# Substitutions in a nanobody designed against a Streptomyces protein

The target is a peptidoglycan-binding domain-containing protein from Streptomyces.

Target sequence: MITRKRLALATATVALGSGLALGPAAGAFATAPQAAPARAAAEYSCANELYSGTAITKAGSPKKQVAEVQCLLKLFHGYSSLKADGLYGNKTHKAVYSFQKKKFPNKPSEWDGIVGKKTWAKLRAW

Starting nanobody, numbered sequentially along the chain: QVKLQQSGGGLVQPGGSLRLSCAASESISVNYAMGWYRQAPGNQRELVATISKRGNINYADSVKGRFTISRDNAKNTVYLQMNNLEPGDTAVYYCNLMILLLTGRREHYWGQGTQVTVSS

Predicted structure:
């Protein structure tokens, strides 16, 4: 009884330096191990368009713009394992590169893994 | 206008199975995805499974390996086989037809909804 309380108090005492942001004690105990794997795995819904423009889309592009690329690839172009997380990482780049090879088979200059106007048109045409 | 007629659903114990059906009133000649969304009380409607005109299948992570979507083109019908059901699968299930416009905009047609309840 006392040993568990002192162990919890020692942990909580270390956290007291964070001020009065004492949330629920159970939450502090349970939520700390909840650190998300590698990244927040939340996905955007693909039910409605997240972006309607044709701006160049690549690493560092706005999240909804990236997620729209991912949604179209995932739902309509066979990239079913791609997550619509709005993060233009290696998986998204490789998927776009692969898509461009399929849609522009005789134009290697189009296979750059970056979504420009021509690639946007192919994504929306199917 | 395309109408979607659902059938199936009901009450089942955990670990049980159900099969949902959705028939479209006509064949769909444009680019589309058809499938199922679900909505539990207090939650937003969420995608469960879709199959595109070309046959590309997508599942929500929460149902992969337990649910199977299929299509019978001759009957303009999609099916959702739901196995190993869990209480967290309790929701109203809506058949959905999503038309993809050239602008990227989606147009949706919805079935009437069917209740699936997983309870001991």
């Amino acid at each position: 009884m006392i040993t568990r309380k002192r162990l919890a108090l020692a942990t909580a005492t270390v956290a007291l330096g964070s001020g009065l942001a004492l949330g629920p004690a159970a939450g502090a105990f349970a939520t700390a191990p909840q650190a998300a794997p590698a990244r927040a795995a939340a996905e955007y819904s693909c039910a409605n368009e997240l972006y309607s423009g044709t701006a160049i889309t690549k690493a560092g592009s706005p999240k909804k713009q990236v997620a729209e690329v991912q949604c179209l690839l995932k739902l309509f172009h066979g990239y079913s394992s791609l997550k619509a997380d709005g993060l233009y990482g290696n998986k998204t780049h490789k998927a776009v590169y692969s898509f461009q090879k399929k849609k522009f088979p005789n134009k290697p200059s189009e296979w750059d893994g970056i979504v420009g106007k021509k690639t946007w048109a192919k994504l929306r045409a199917w | 206008q395309v109408k979607l007629q659902q059938s199936g659903g009901g009450l089942v114990q955990p670990g049980g199975s159900l099969r949902l059906s959705c028939a479209a009133s006509e064949s769909i000649s444009v680019n589309y995805a058809m499938g199922w969304y679900r909505q539990a009380p207090g939650n937003q409607r969420e995608l469960v499974a879709t199959i595109s005109k070309r046959g590309n299948i997508n599942y929500a992570d929460s149902v992969k390996g337990r649910f199977t979507i299929s299509r019978d083109n001759a009957k303009n019908t999609v099916y959702l086989q739901m196995n190993n059901l869990e209480p967290g699968d309790t929701a109203v299930y809506y058949c959905n037809l999503m038309i993809l416009l050239l602008t990227g905009r989606r147009e949706h047609y919805w079935g009437q909804g069917t209740q699936v309840t997983v309870s001991s």

All structures and binding changes come from computational prediction rather than measurement.

## 1. p.Leu100Ser + p.His108Leu

In the binder's CDR3, Leu100 rests against target Leu72 and Phe76, while His108 hydrogen-bonds to the backbone of target Ala47. Together, the substitutions are predicted to weaken binding greatly, and neither is kept. The binder shifts, Ser100 meets target Trp126 instead, and Leu108 touches Ala47 and Asn48 without the bond. Lost hydrophobic packing and lost hydrogen bonding may both contribute.

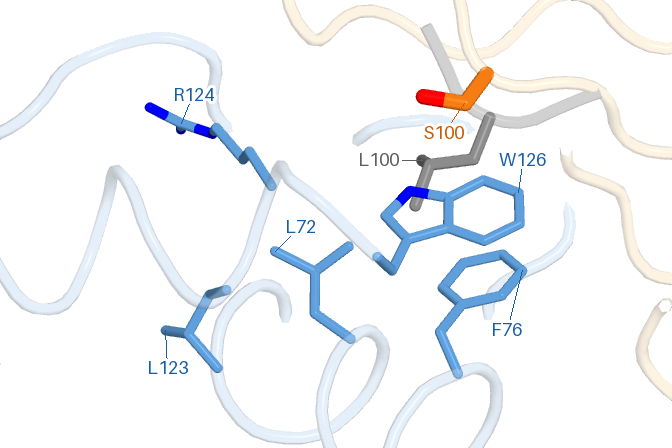
p.Leu100Ser near target Leu72, Phe76 and Trp126, with the old side chain gray, the new one orange and target residues blue. Dashes in these pictures mark polar contacts in a single prediction; the discussion ignores those that don't recur across predictions.

## 2. p.Ile57Leu

Ile57 in CDR2 only grazes target Ser80. The mutant's predicted affinity stays about level, and the starting sequence remains the working design. Leucine is equally peripheral, although neighboring binder Asn58 loses its hydrogen bond to target Lys74.

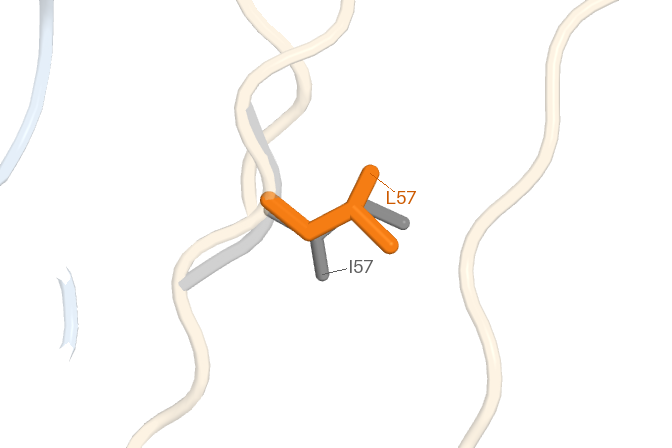
p.Ile57Leu, with no target residue close enough to draw.

## 3. p.Asn31Tyr

Asn31 in CDR1 lies against target Trp126. The prediction marks this mutant as probably a much worse binder, and it is discarded. It cannot be placed reliably on the target, so crowding by the larger ring is only a conjecture.

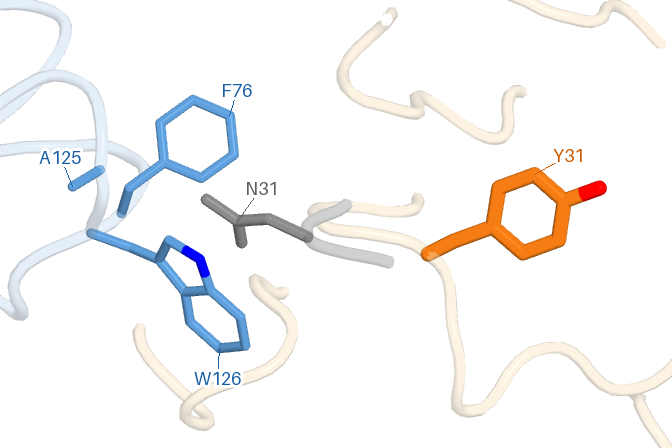
p.Asn31Tyr laid onto the earlier design's pose, with target Phe76, Ala125 and Trp126.

## 4. p.Asn56Tyr

Asn56 in CDR2 hydrogen-bonds to the backbone of target Phe76 and touches Gly78. Tyrosine is predicted to strengthen binding, and this mutant becomes the working design. It gives up the bond but covers Phe76, His77 and Gly78, suggesting that a broad ring suits this surface better than a small amide.

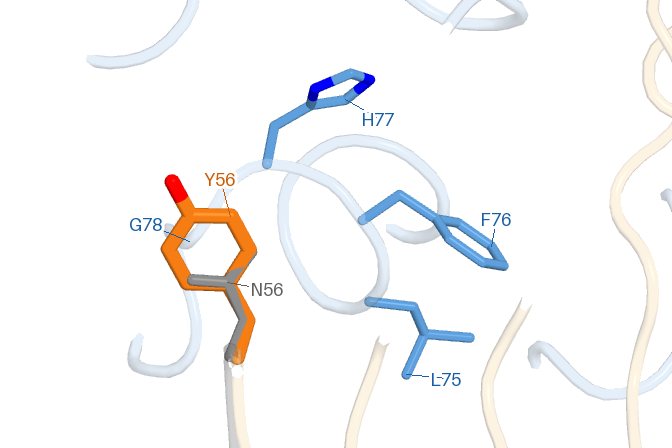
p.Asn56Tyr with target Phe76, His77 and Gly78.

## 5. p.Leu100Tyr

In the working design, binder Leu100 contacts target Leu72, Phe76 and Arg124. Predicted affinity falls sharply with tyrosine, so leucine stays. No dependable binding arrangement emerges; a long, hydroxyl-tipped ring may fit this largely nonpolar site poorly.

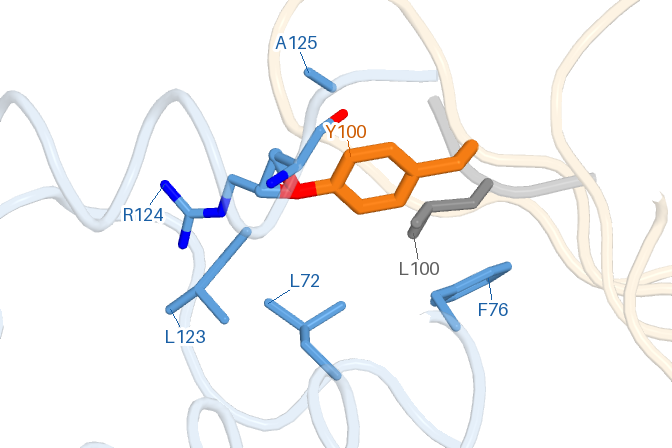
p.Leu100Tyr with target Leu72, Phe76 and Arg124.

## 6. p.Ile57Thr

Binder Ile57 still sits at the margin, near target Ser80. The mutant is computed to be probably neutral and is not adopted. The binder shifts, but threonine also just brushes Ser80, consistent with a side chain that contributes little.

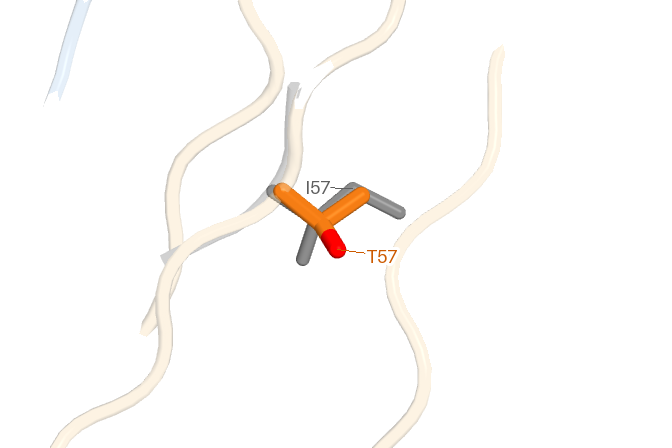
p.Ile57Thr, with no target residue within drawing range.

## 7. p.Asn31Arg

Binder Asn31 now hydrogen-bonds to the backbone of target Ala125 besides touching Trp126. Arginine is expected to weaken binding severely and is dropped. It preserves both interactions, reaches target Phe76 and hydrogen-bonds to His77, but the binder moves and its Arg106 leaves target Ala47 and Asn48. Accommodating a long side chain here may cost packing elsewhere.

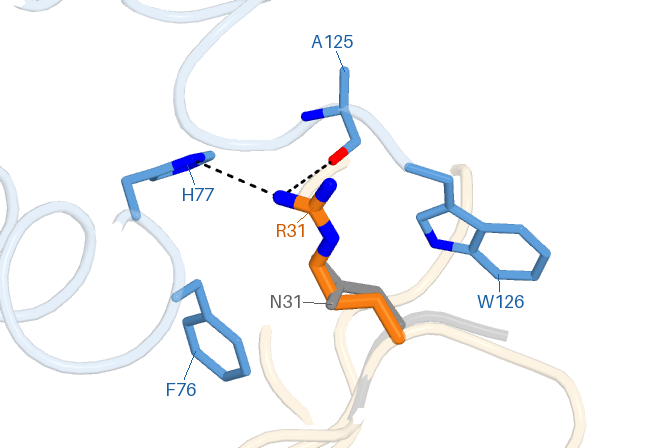
p.Asn31Arg with target Phe76, His77, Ala125 and Trp126.

## 8. p.Arg106Leu

Arg106 in CDR3 forms a salt bridge with target Glu68, hydrogen-bonds to the Cys46 backbone and lies along Ala47, Asn48 and Glu49. Modelled affinity falls relative to the working design, which keeps arginine. In a shifted complex, leucine touches Glu49 and Phe76, and its backbone bonds to Glu49. These contacts apparently cannot replace arginine's polar network.

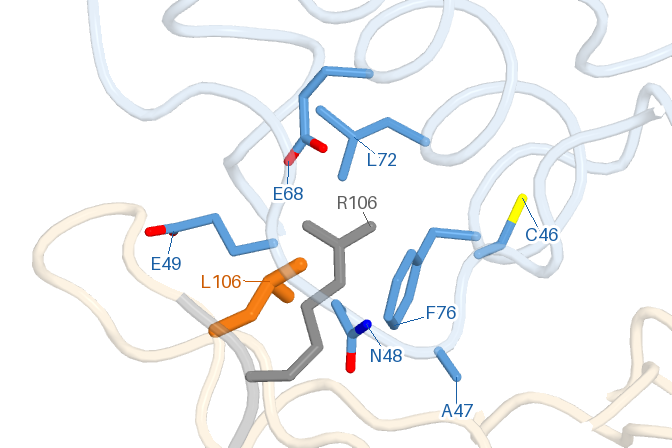
p.Arg106Leu with target Cys46, Glu49, Glu68 and Phe76.

## 9. p.Asn31Asp + p.Tyr32Val

In CDR1, Asn31 engages target Ala125 and Trp126, while Tyr32 skims Phe76. The mutant is predicted to be a worse binder and is set aside. Asp31 retains Trp126 but loses the Ala125 bond, plausibly because a carboxylate cannot donate hydrogen bonds. Val32 grazes Trp126, and binder Ala33 leaves Phe76. Either substitution could be responsible.

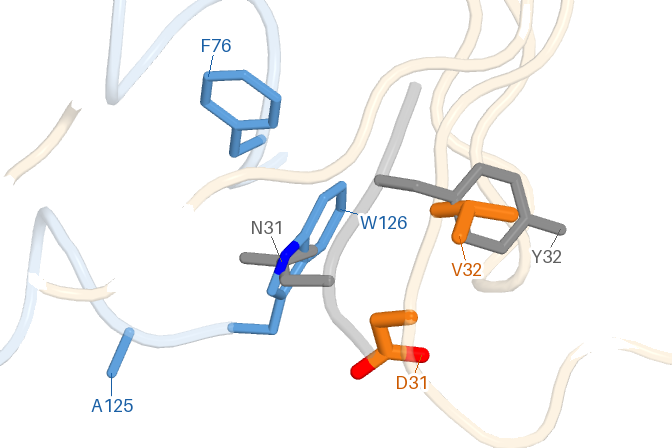
p.Asn31Asp + p.Tyr32Val with target Phe76, Ala125 and Trp126.

## 10. p.Ala33Val + p.Arg106Asn

Ala33 in CDR1 touches target Phe76, and binder Arg106 links target Glu68 to the Cys46 loop. The pair weakens predicted binding greatly and is rejected. Val33 adds target Leu75, but the binder shifts and Asn106 settles by target Tyr44, Ser45 and Cys46 without a salt bridge. Losing arginine is the likelier cause, though it is not isolated here.

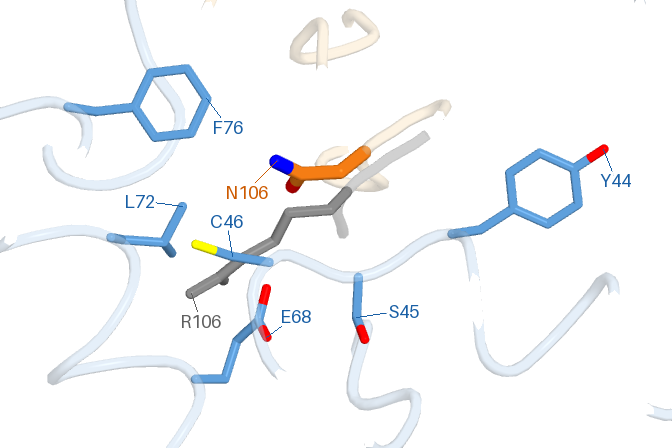
p.Arg106Asn with target Tyr44, Ser45, Cys46 and Glu68, the old binder laid onto the new pose.

## 11. p.Arg106Lys

Binder Arg106 pairs its charge with target Glu68 and lines the loop from Cys46 to Glu49. With lysine, computed affinity falls steeply, so arginine stays. The salt bridge survives and hydrogen bonds form with Asn48 and Glu49, but the Cys46 bond and loop packing disappear. Charge alone seems insufficient; arginine's flat guanidinium group probably matters too.

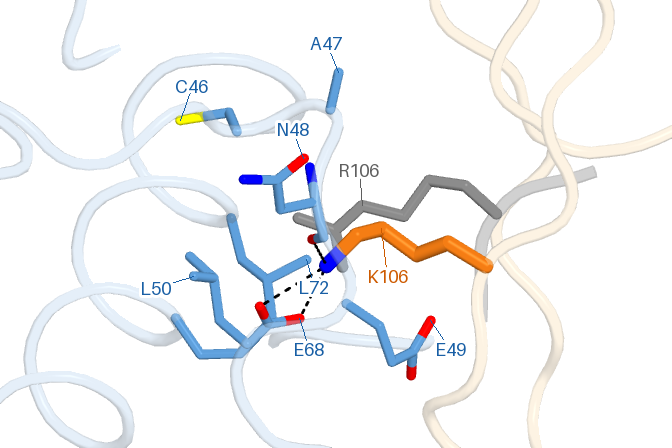
p.Arg106Lys with target Cys46, Asn48, Glu49 and Glu68.

## 12. p.Tyr32Trp + p.Tyr56Asp

Binder Tyr32 is marginal to target Phe76, whereas binder Tyr56 covers Phe76, His77 and Gly78. The prediction points to a worse binder, and both tyrosines remain. Trp32 is still marginal, Asp56 reaches only Gly78, and the binder shifts. Removing the ring at 56 may explain the loss, although the effects cannot be separated.

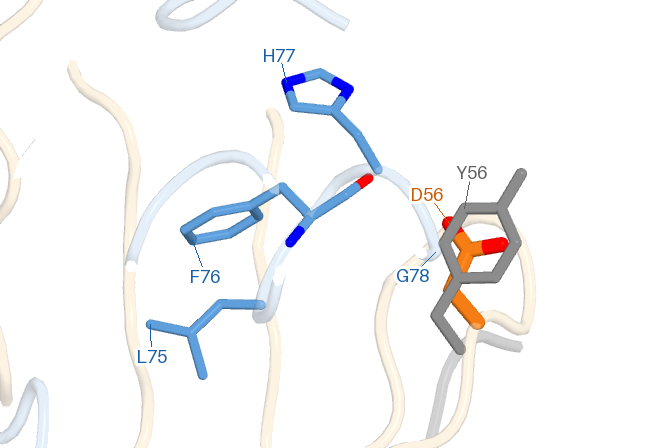
p.Tyr56Asp with target Phe76, His77 and Gly78.

## 13. p.Tyr56Phe + p.Leu100Phe

Binder Tyr56 spans target Phe76 to Gly78, and binder Leu100 meets target Leu72, Phe76 and Arg124. The substitutions are expected to weaken binding greatly and are not retained. Both phenylalanines keep the same partners, so local contacts do not explain the result. The binder shifts and its Arg106 slips off target Ala47, perhaps because of added bulk at 100.

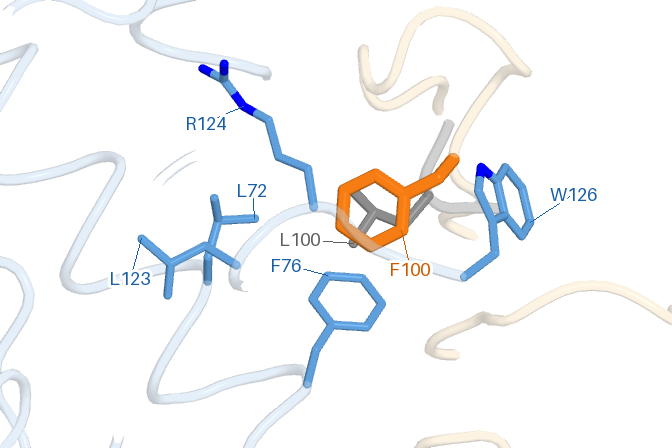
p.Leu100Phe with target Leu72, Phe76 and Arg124.

## 14. p.Leu100Asp

Binder Leu100 sits against target Leu72 and Phe76, beside Arg124. Predicted affinity drops sharply, leaving the working design unchanged. The mutant yields no trustworthy complex. Burying a carboxylate against nonpolar residues is probably costly, even with an arginine nearby.

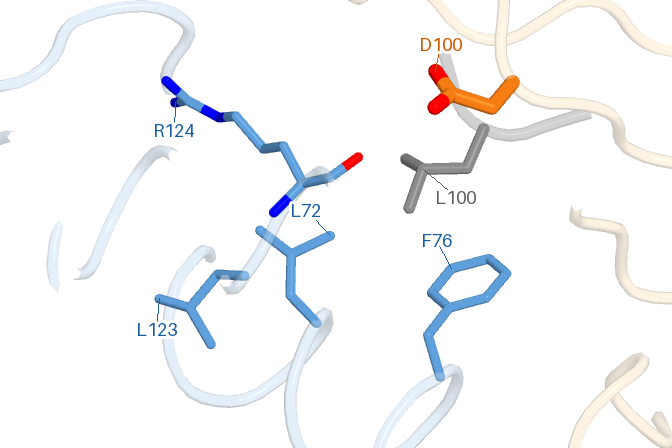
p.Leu100Asp laid onto the earlier design's pose, with target Leu72, Phe76 and Arg124.

## 15. p.Ala33Leu + p.Lys53Ile

Binder Ala33 touches target Phe76, while Lys53 in CDR2 has no consistent partner in the working design. The mutant is predicted to be a better binder and becomes the working design. Leu33 reaches target Leu75 as well as Phe76, and Ile53 rests on target Trp126. Both add nonpolar contact that may help, but their shares are unknown.

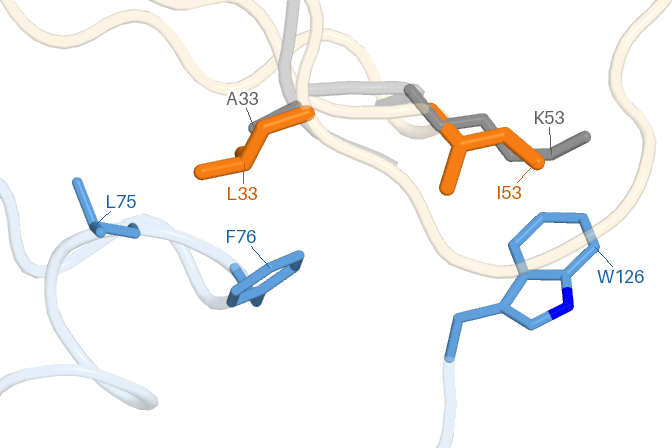
p.Ala33Leu + p.Lys53Ile with target Leu75, Phe76 and Trp126.

## 16. p.Gly104Leu + p.Arg105Gln

In CDR3, Gly104 lightly brushes target Glu49, Glu68 and Arg124, and Arg105 lies against Glu49. The pair greatly weakens modelled binding and is discarded. Leu104 contacts target Ser52 and Arg124, and Gln105 retains Glu49, but binder Leu100 loses target Leu72. The loop may need glycine's flexibility, or the positive charge beside Glu49.

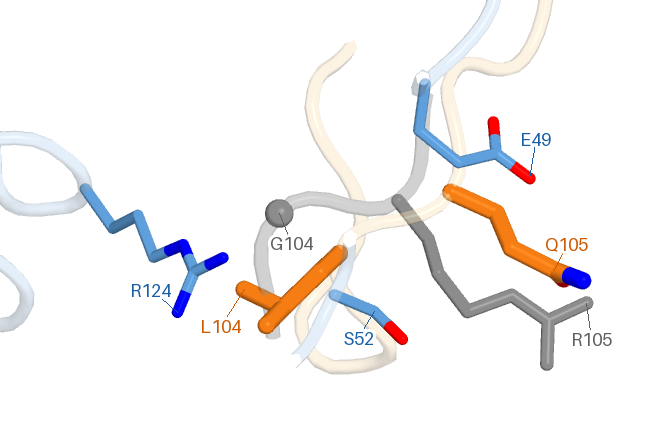
p.Gly104Leu + p.Arg105Gln with target Glu49, Ser52 and Arg124.

## 17. p.Ser29Lys

Ser29 in CDR1 makes only glancing contact with target Trp126. Expected affinity stays roughly level, and serine is kept. Lysine finds no stable partner, suggesting that this position lies outside the main interface.

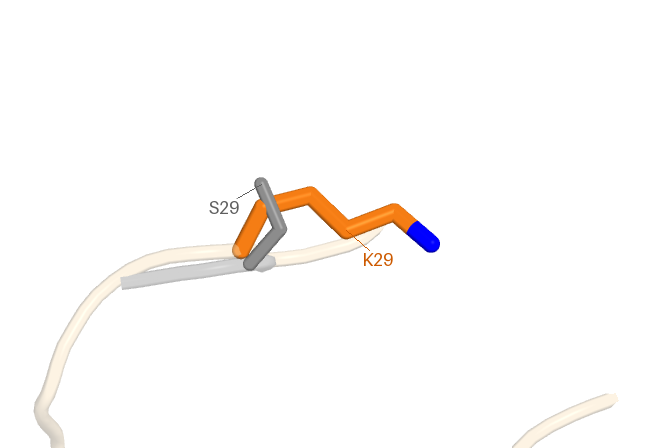
p.Ser29Lys, the old binder laid onto the new pose, with no target residue near enough to draw.

## 18. p.Gly104Ile + p.Arg106Val

Binder Gly104 skirts target Glu49, Glu68 and Arg124, while binder Arg106 holds Glu68 and the Cys46 loop. The prediction indicates a far worse binder, which is not carried forward. The complex rearranges, with both new side chains scarcely reaching the target. Losing arginine's network is a plausible cause, though bulk at 104 may contribute.

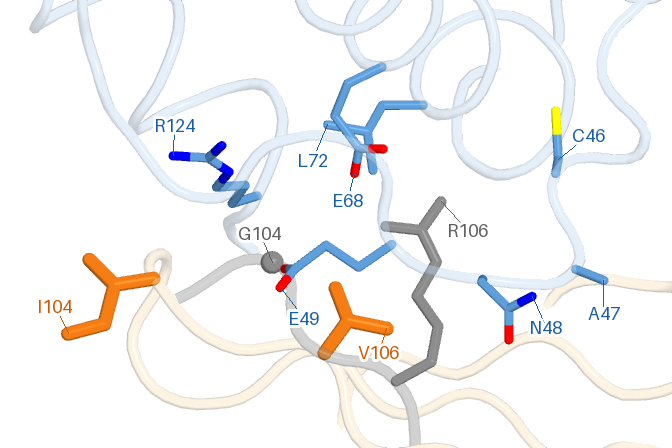
p.Gly104Ile + p.Arg106Val with target Cys46, Glu49, Glu68 and Arg124.

## Final design

The best design is mutant 15, carrying p.Ala33Leu + p.Lys53Ile + p.Asn56Tyr. It is predicted to bind far better than the starting nanobody, with a confidently modelled interface.

Final sequence: QVKLQQSGGGLVQPGGSLRLSCAASESISVNYLMGWYRQAPGNQRELVATISIRGYINYADSVKGRFTISRDNAKNTVYLQMNNLEPGDTAVYYCNLMILLLTGRREHYWGQGTQVTVSS

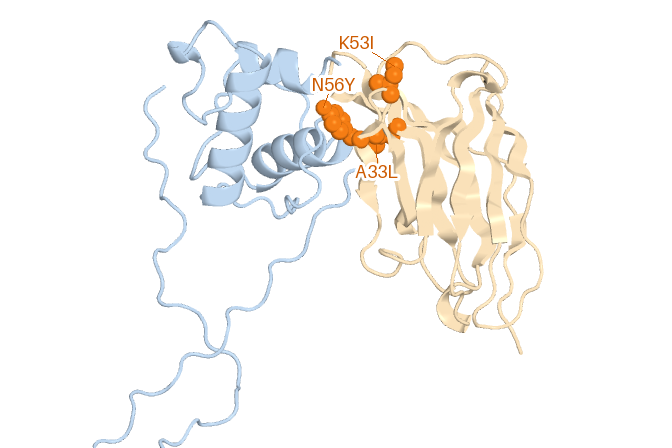
The final complex, with the target pale blue, the binder pale orange and side chains that differ from the start as orange spheres.

## What the predictions favor

The predictions favor nonpolar coverage of target Phe76 and its surroundings. In the binder, this means leucine at 100 against target Leu72, a tyrosine ring at 56 over target Phe76 to Gly78, and the jointly tested Leu33 and Ile53 against target Leu75 and Trp126, respectively.

Polar anchors flank this patch. Binder Arg106 engages target Glu68 and the Cys46 loop, and even lysine is a poor predicted replacement. Compact, neutral Asn31 bonds to the backbone of target Ala125. Binder Asn58 and His108 bond to the backbones of target Lys74 and Ala47, although neither is tested alone.

The predictions disfavor aromatic or acidic residues at binder position 100, large residues at 31 and any tested replacement of Arg106. Bulk at 104 is suspect but is tested only in pairs, while the substitutions at 29 and 57 make little difference.